# Side-chain substitutions in a nanobody directed at a bacterial Rieske domain

The target was a Rieske domain-containing protein from the Terrabacteria group, and the binder was a nanobody of 123 residues.

Target sequence: MALQFACKVSDLDAGEATCVTLPDGDGKAIKVAVVRDSDGIFHAIGDTCSHGDVPLSEGDVEDGTIECWGHGAQFDLETGQPTLPATEPVPVYELTLDGDDVLVDVDASK

Starting nanobody: EVQLVESGGGVVQPGGSLRLSCAASGFTISIYQLYWYRQAAGIERELIASIDRHGETNYVDSVKGRFTISRDNSENTMYLQMNSLRAEDTGLYYCAAERLFRYSRRHEDDEYWGQGTLVTVSS

Co-folded model of the target and the binder:
Amino acid sequence: MALQFACKVSDLDAGEATCVTLPDGDGKAIKVAVVRDSDGIFHAIGDTCSHGDVPLSEGDVEDGTIECWGHGAQFDLETGQPTLPATEPVPVYELTLDGDDVLVDVDASK
Amino acid sequence: EVQLVESGGGVVQPGGSLRLSCAASGFTISIYQLYWYRQAAGIERELIASIDRHGETNYVDSVKGRFTISRDNSENTMYLQMNSLRAEDTGLYYCAAERLFRYSRRHEDDEYWGQGTLVTVSS
Repeated sequence: MALQFACKVSDLDAGEATCVTLPDGDGKAIKVAVVRDSDGIFHAIGDTCSHGDVPLSEGDVEDGTIECWGHGAQFDLETGQPTLPATEPVPVYELTLDGDDVLVDVDASK
Repeated sequence: EVQLVESGGGVVQPGGSLRLSCAASGFTISIYQLYWYRQAAGIERELIASIDRHGETNYVDSVKGRFTISRDNSENTMYLQMNSLRAEDTGLYYCAAERLFRYSRRHEDDEYWGQGTLVTVSS
């Protein structure tokens, strides 16, 4: 599956996140947290916290991380690596900007 | 009382067309991302089309060029125009709505689903 439209750049200010749902190559719905960090850089990660099934897009964006509101696990936006109490990383998806479009490839995770 | 109600399903011959509607009540669709899913018997539910609040769309390859998702915020309704229907398009079609942004602390359901409308493509 190639890059897909996720949202507009103008949809998010620095420190904001949203959830979008995109199909993978088989039509499976993938929930993606699109995060604009405090430096204004966009990231795409799996939206489901690995500890408690809480949407990460609802968490607090801080210092290159997003913090799950459930039990306070933080996930690195570049690597998907967690802090306790989470122990499993979340996927990090390939993301590209094309003008005002944020494009994400849900089949290209790191 | 929040509802999404699909309509417009039915029986149609291959090559035919149908237009599905998804009417929302109890909330306004203007800030929601909207989706059509379908589920054939014995198969996992498939996300086939989406449209964001700006009118930007995604489609899976199997429906590209044949199906068109659209929204009419003034009528609080989303549509799926289905052309050139094939037997493999048979299934239950569901609409869903998902809020695009966290506006405040979450204390509400941000995802709504319809009950489904049946589309049968058979000769």

The site centred on the target's strand from E16 to D24, bordered by hydrophobic F5, basic K8 and K31, and acidic D11, E58 and D60. In the starting design, the nanobody's framework lay against target P23, G27 and A29, CDR1 met T21, CDR2 faced F5, K8 and D11, and CDR3 reached T18, K31 and E58. Residues are numbered sequentially along each chain, without an antibody numbering scheme. Every structure and every effect on binding was computed, and none was measured. Each design was made from, and compared with, the best one so far, termed the baseline.

1. For Y35Q+R53H, the predicted verdict on binding was neutral. In CDR1, Y35 had rested on target T21 and hydrogen-bonded to its backbone, whereas glutamine only grazed it, and binder Q33 took up a bond to that backbone. In CDR2, histidine gave up the salt bridge from R53 to target D11, while neighbouring binder H54 settled against that aspartate. These neighbours may have compensated for both losses. The starting design remained the baseline.

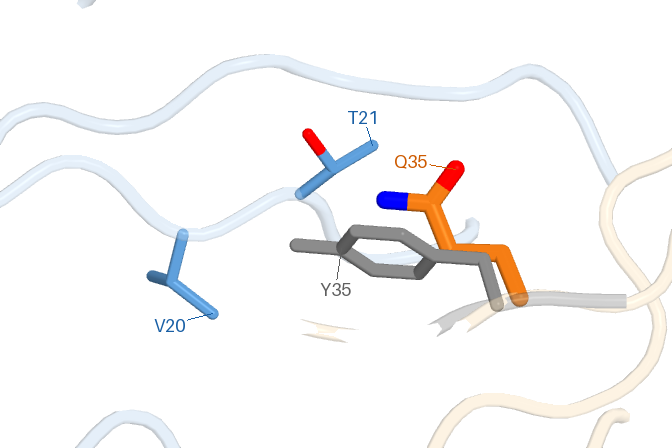
Y35Q beside target V20 and T21, with the old side chain in gray, the new one in orange and target residues in blue. Dashes in these pictures mark polar contacts in a single prediction; the description keeps to bonds found in a majority of the models.

2. E98M+D110R seemed to diminish predicted affinity sharply and was discarded. In CDR3, E98 had formed a hydrogen bond with target T21 and a salt bridge with K31, while binder D110 lay near the like-charged target E58. The variant could not be placed reliably on the target. Losing the E98 carboxylate plausibly outweighed any relief of repulsion, although the two substitutions were not separated.

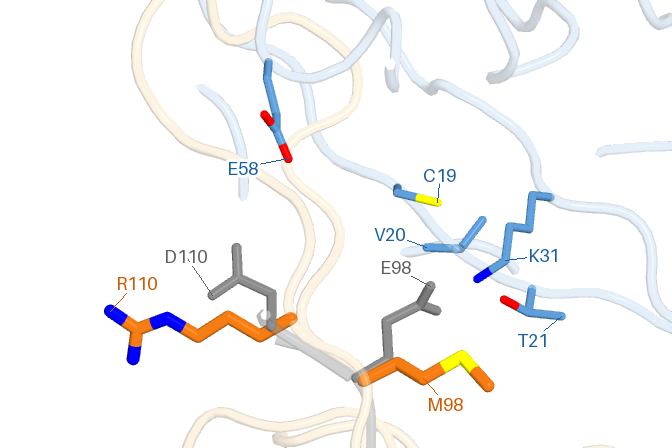
E98M+D110R laid onto the earlier design's pose, near target T21, K31 and E58.

3. With L100I+R106L, the binder's affinity was expected to hold steady. Branching closer to the backbone, isoleucine only brushed target T18 and C19, where L100 had packed against T18, and leucine at 106 lost the arginine's contact with target E58. Neither CDR3 contact appeared to contribute much in this form, and the baseline was unchanged.

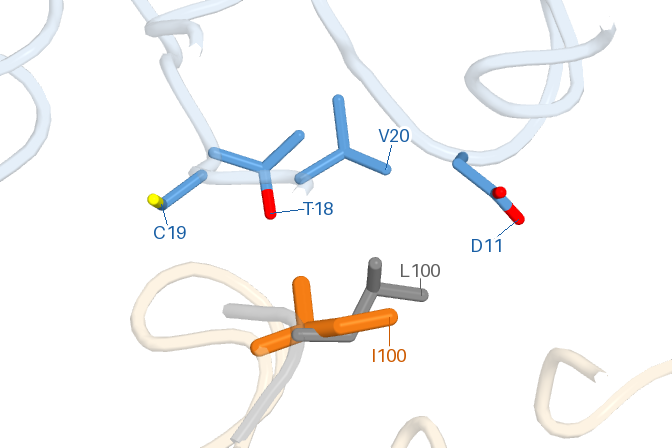
L100I with target D11, T18, C19 and V20.

4. The computed affinity of N58S+R102F showed a steep decline from the baseline. N58 in CDR2 had hydrogen-bonded to the backbone of target F5, while R102 in CDR3 had no stable partner. No dependable binding mode emerged, so the cause remained uncertain. Serine may have been too short to keep the bond, or the arginine's charge may have suited this acidic target. Neither substitution was kept.

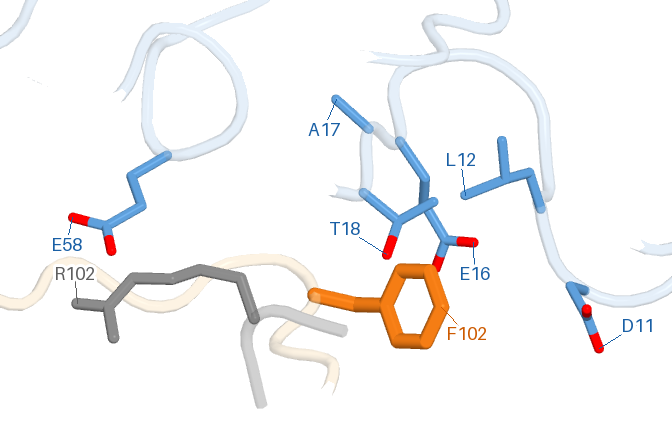
R102F with target D11, E16, T18 and E58.

5. The Y35N+D52L mutant was predicted to bind less avidly than the baseline and was set aside. The short asparagine lost touch with target T21, although binder Q33 again bonded to that backbone. In CDR2, leucine preserved the packing of D52 on target F5 and removed a negative charge near D11. Elsewhere, binder E56 and R106 lost their packing on target K8 and E58, respectively, and binder R105 met target W69. Any relief of repulsion apparently failed to cover the losses.

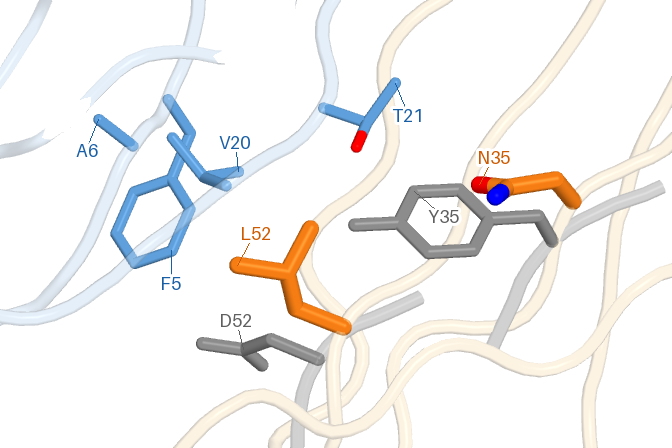
Y35N+D52L with target F5, A6, V20 and T21.

6. Q33N+S104R appeared to help binding in the model, and it became the baseline. S104 in CDR3 had made no lasting contact, but the long, cationic arginine reached target D60, packing against it and forming a salt bridge. Binder position 33 stayed marginal to the interface, and binder H54 gained packing on target D11. The new charge pair was the likeliest source of the gain, though it was not tested alone.

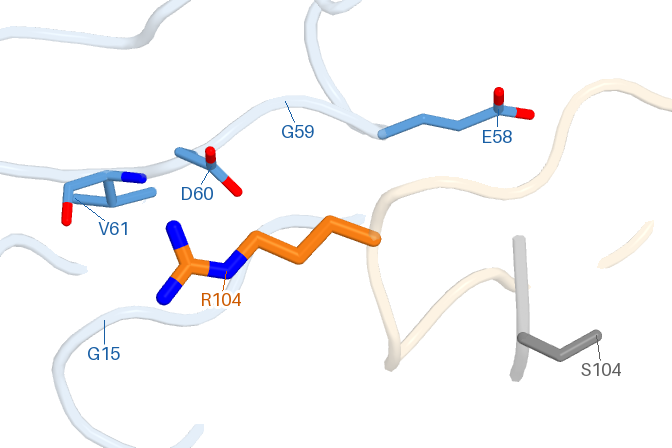
S104R near target E58, G59 and D60, with the old binder laid onto the new pose.

7. For Y35Q+L100F, the predicted verdict was favorable, and both substitutions were carried forward. Glutamine again surrendered the tyrosine's bond and packing at target T21. L100 had only skimmed the target in this baseline, whereas the larger phenylalanine lay against D11 and T18. Binder F101 also gained a backbone hydrogen bond to target T18, and binder R102 came to rest on target E16, suggesting that the ring seated this stretch of CDR3 more closely.

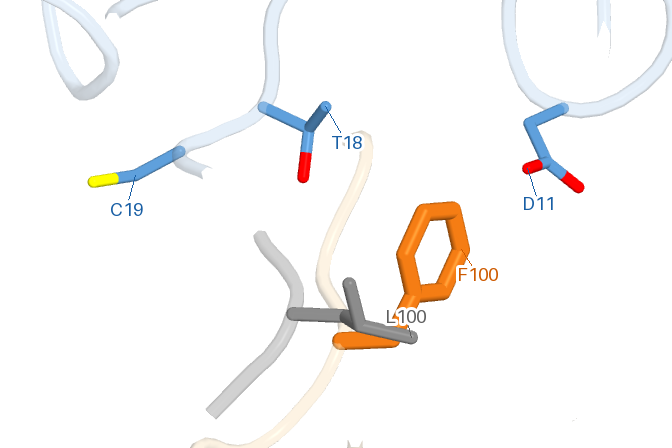
L100F with target D11, T18 and C19.

8. D52R+F100M seemed to reduce modelled affinity greatly and was rejected. Binder D52 had lain on target F5 near D11, and binder F100 on target D11 and T18. Arginine might have been expected to complement D11, yet the variant found no credible position on the target. Crowding by the arginine or loss of the flat aromatic ring could each have been responsible.

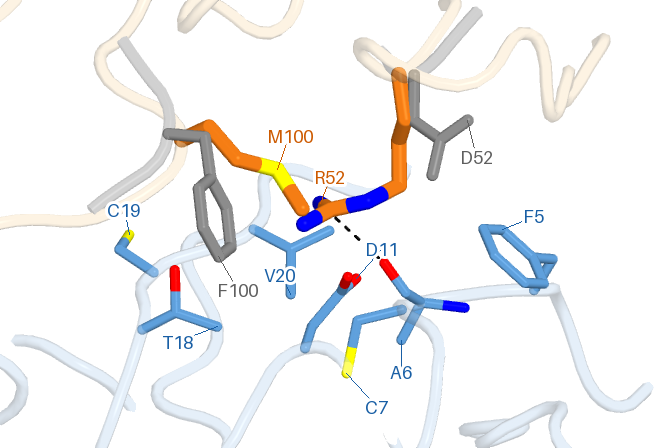
D52R+F100M with target F5, D11 and T18.

9. When the binder carried H54N+E56F, its affinity was predicted to fall a long way. H54 had packed on target K8 and D11 and hydrogen-bonded to the latter, but asparagine scarcely reached either. Phenylalanine retained the packing of E56 on target F5 and K8 without the salt bridge to K8. Stripping two polar interactions from CDR2 at once probably explained the result, and the baseline stood.

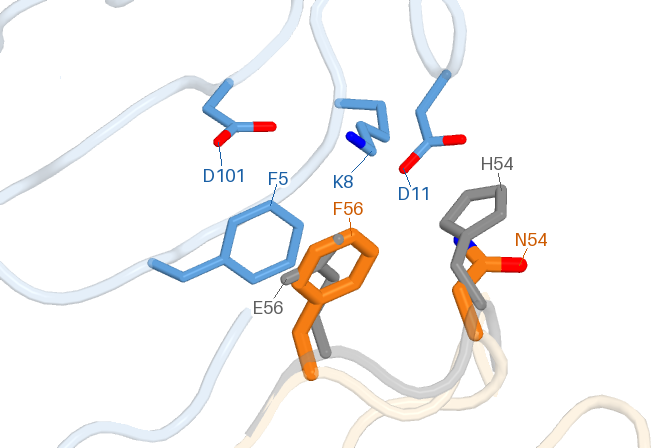
H54N+E56F with target F5, K8, D11 and D101.

10. The affinity computed for N33Y+Y103S marked a large decline from the baseline. Unlike the peripheral asparagine, Y33 packed on target V20 and bonded to the backbone of C19 and T21. Binder position 103 exchanged a faint contact with target A17 for one with E58. Binder F100 and H107 gained contacts with target L12 and E58, respectively, but binder R104 lost its packing on target G59 and D60. That loss may have mattered, although the contacts, mostly gains, did not readily explain so large a drop. The pair was not retained.

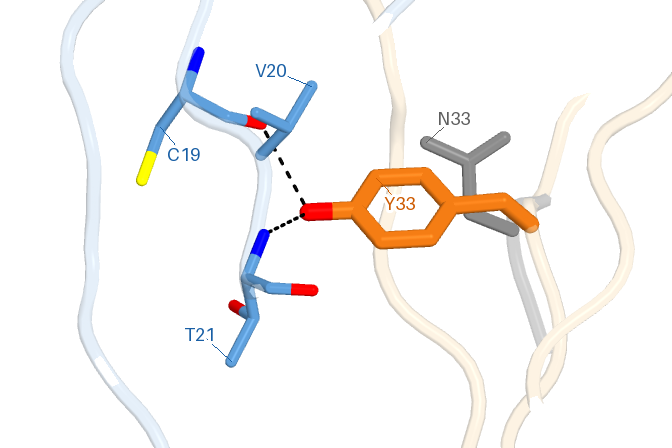
N33Y with target C19, V20 and T21.

11. The H54R+E98Y mutant was expected to bind far less avidly than the baseline and was dropped. It replaced both the histidine that bonded to target D11 and the glutamate that engaged target T21 and K31, and no trustworthy complex was obtained. Each position had now figured in two severe losses, always alongside another substitution. This suggested, without proving, that their polar contacts were hard to replace.

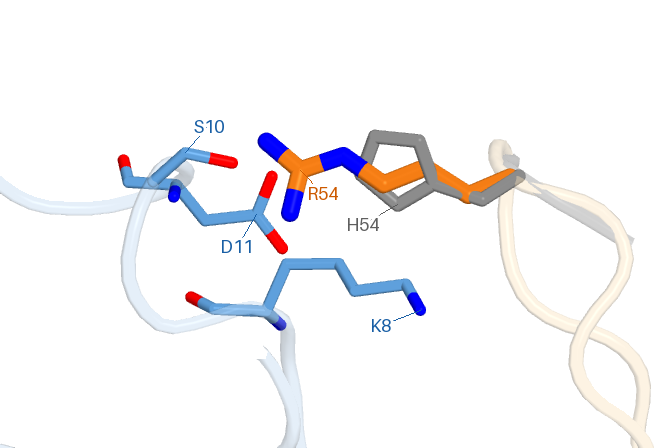
H54R laid onto the earlier design's pose, near target K8, S10 and D11.

12. E56G+F101R appeared to hurt predicted binding, leaving the baseline in place. Glycine, having no side chain, lost the salt bridge to target K8 and nearly all contact with F5. In CDR3, the F101 ring had spanned target T18, C19, S57 and E58, whereas arginine kept only the backbone hydrogen bond to T18. Lost packing at either position could have contributed.

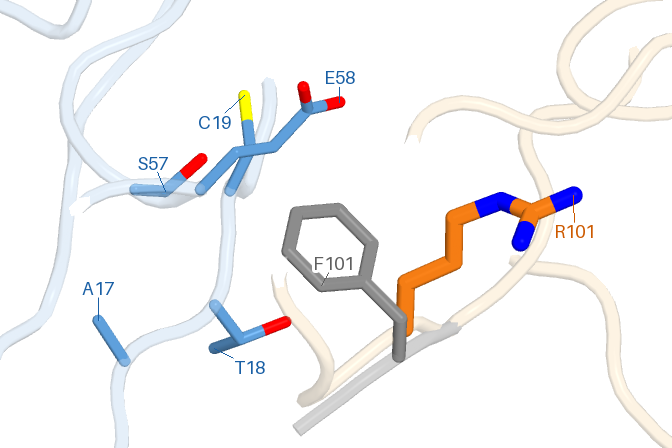
F101R with target T18, C19, S57 and E58.

13. For N58L+R104Y, the computed verdict was strongly unfavorable, and neither substitution was adopted. Leucine packed on target Q4 and P23 but could not reproduce the asparagine's hydrogen bond to the F5 backbone, and binder D52 also lost its contact with F5. Tyrosine merely skirted target E58, G59 and D60, forfeiting the arginine's salt bridge. Uncharged bulk seemed a poor substitute for these polar interactions.

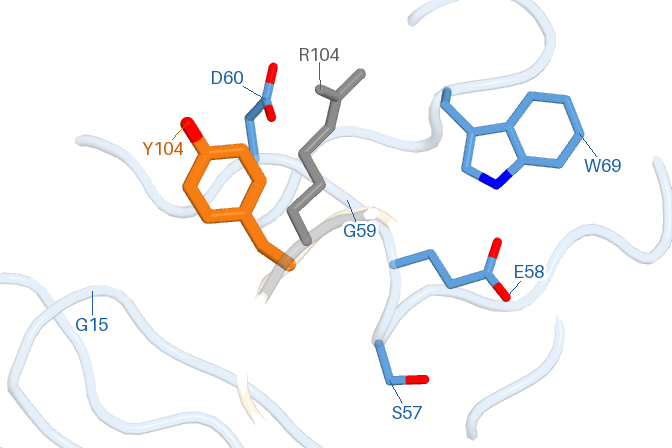
R104Y with target E58, G59, D60 and W69.

14. Q35Y+Y103R seemed to enhance predicted affinity and gave the next baseline. The restored tyrosine once more lay on target T21 and bonded to its backbone. At binder position 103, arginine made only glancing contact with target A17, as tyrosine had. The recovered T21 contacts offered the visible explanation, but earlier designs had tolerated their loss, so added positive charge near an acidic surface may also have helped.

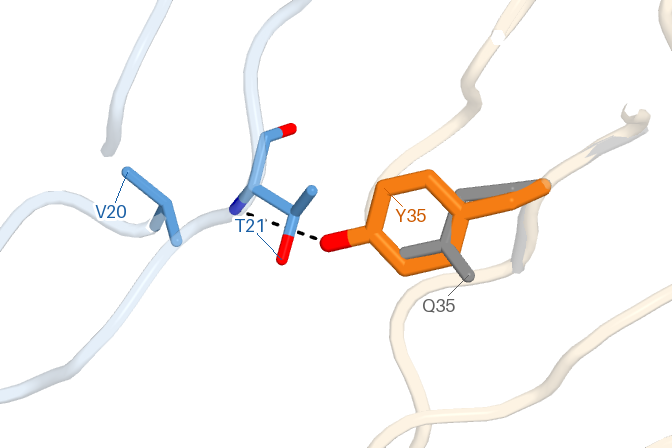
Q35Y with target V20 and T21.

15. With R105S+H107G in the binder, affinity was predicted to stay about level. Neither CDR3 position had a persistent target contact before or after. Nearby, the backbone hydrogen bond to target T18 passed from binder F101 to F100, which also gained packing on target C7 and L12, while binder F101 and N58 ceased to pack on target T18 and Q4, respectively. These shifts apparently balanced, and the baseline was kept.

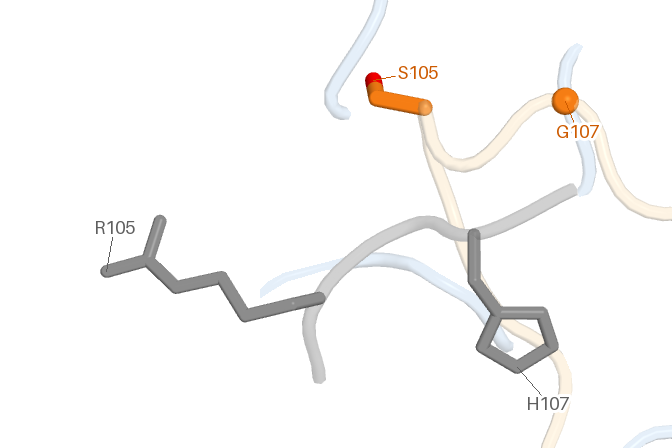
R105S+H107G, with the old binder laid onto the new pose and no target residue close enough to be drawn.

16. The modelled affinity of Y35L+E56M showed no real departure from the baseline, which was retained. Leucine still packed on target T21, and methionine on target F5 and K8, although the hydrogen bond and salt bridge were gone. Methionine also removed a negative charge near target D101, perhaps offsetting those losses. Packing thus seemed sufficient here, which pointed to H54N or the bulk of F56, more than the missing salt bridge, as the problem in design 9.

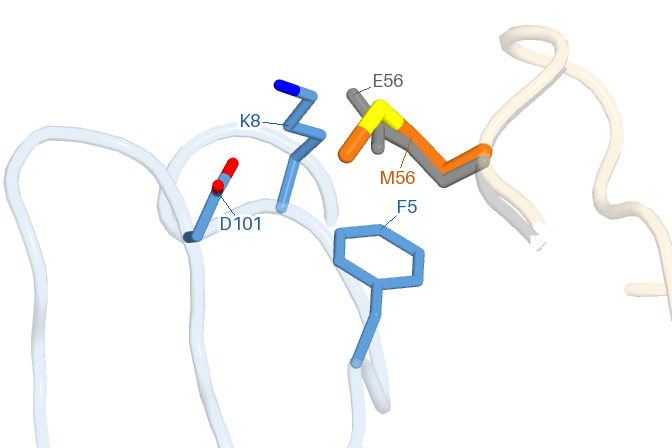
E56M with target F5, K8 and D101.

17. The F101R+R102E mutant was predicted to bind more weakly than the baseline and was not pursued. Arginine at 101 again kept the backbone bond to target T18 while losing the ring's packing. Glutamate at 102 gave up the contact with target E16, possibly through charge repulsion, and hardly reached A17. Binder N58 also lost its packing on target Q4.

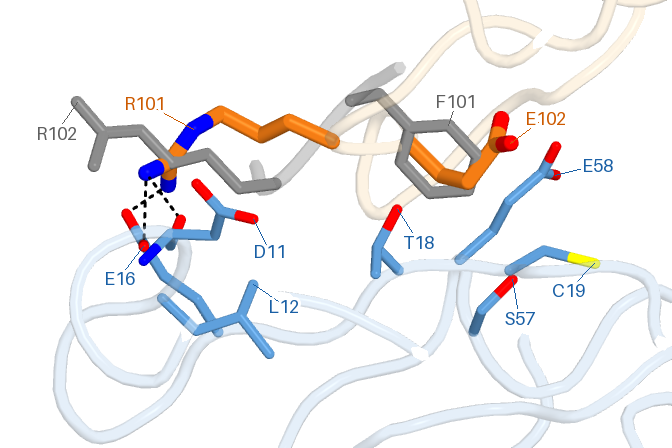
F101R+R102E with target E16, T18, C19, S57 and E58.

18. F101I+R106K appeared to impair binding in the model and was discarded. Isoleucine preserved the backbone bond to target T18 but, although hydrophobic, did not reproduce the packing from T18 and C19 across to S57 and E58. Lysine lost the contact that R106 made with target W69 in this baseline. The size and shape of the ring probably mattered, though a cost from R106K could not be excluded.

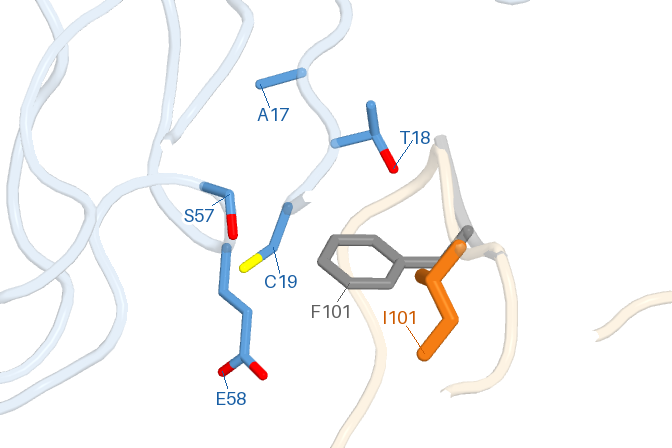
F101I with target T18, C19, S57 and E58.

19. For Y35Q+F101V, the predicted verdict was unfavorable, and the baseline stood. Glutamine loosened the contact with target T21, valine kept only the backbone bond to target T18, and binder N58 no longer packed on target Q4. A new bond from binder R102 to the backbone of target D11 did not make up the difference. Since Y35Q had been tolerated in other pairings, loss of the F101 ring was the more probable cause.

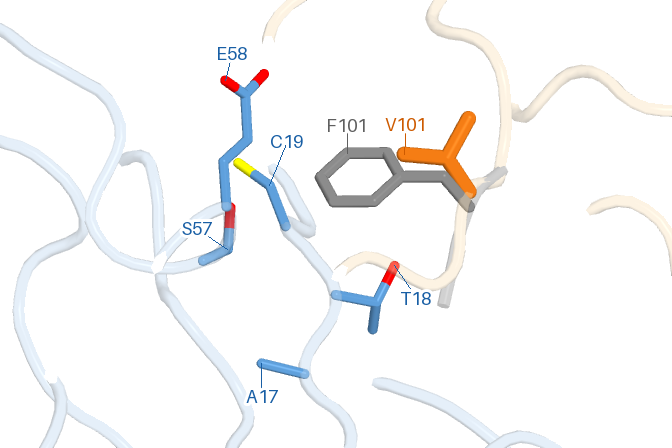
F101V with target T18, C19, S57 and E58.

Design 14 was the best overall, differing from the start by Q33N+L100F+Y103R+S104R. It was predicted to bind far better than the starting nanobody, and its interface was modelled with confidence.

Final nanobody: EVQLVESGGGVVQPGGSLRLSCAASGFTISIYNLYWYRQAAGIERELIASIDRHGETNYVDSVKGRFTISRDNSENTMYLQMNSLRAEDTGLYYCAAERFFRRRRRHEDDEYWGQGTLVTVSS

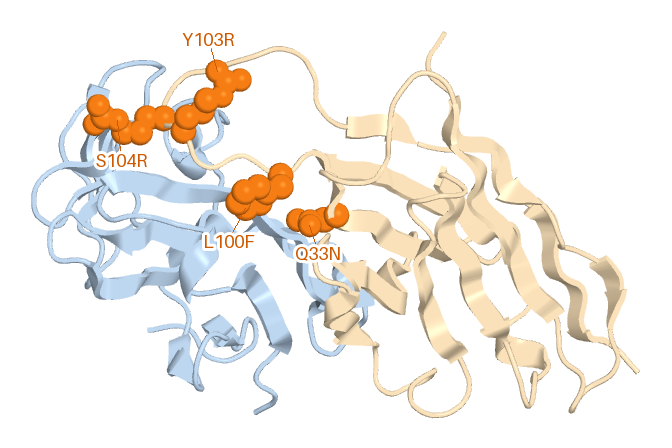
The whole final complex, with the target in pale blue, the binder in pale orange and the side chains that differ from the start as orange spheres.

Because substitutions came in pairs, the preferences of individual positions remained inferences. In CDR3, the predictions favored phenylalanine at both 100 and 101, the first against target D11 and T18 and the second bridging from T18 and C19 to S57 and E58. Around these rings they favored complementary charges, with binder E98 at target K31, binder R102 at target E16 and binder R104 at target D60. In CDR2, they favored the hydrogen-bonding side chains H54 and N58, directed at target D11 and the F5 backbone. The framework contacts, centred on binder L47, were never varied.

Binder positions 35 and 56 were more permissive: tyrosine and glutamate served, but so did leucine and methionine, which kept the packing. Binder positions 105 and 107 accepted small residues. The predictions weighed against replacing binder F101 with an aliphatic or charged residue, giving up the polar contacts at 54, 58, 98 or 104, and introducing larger side chains at 33 or 52, even where these promised extra contacts or less repulsion.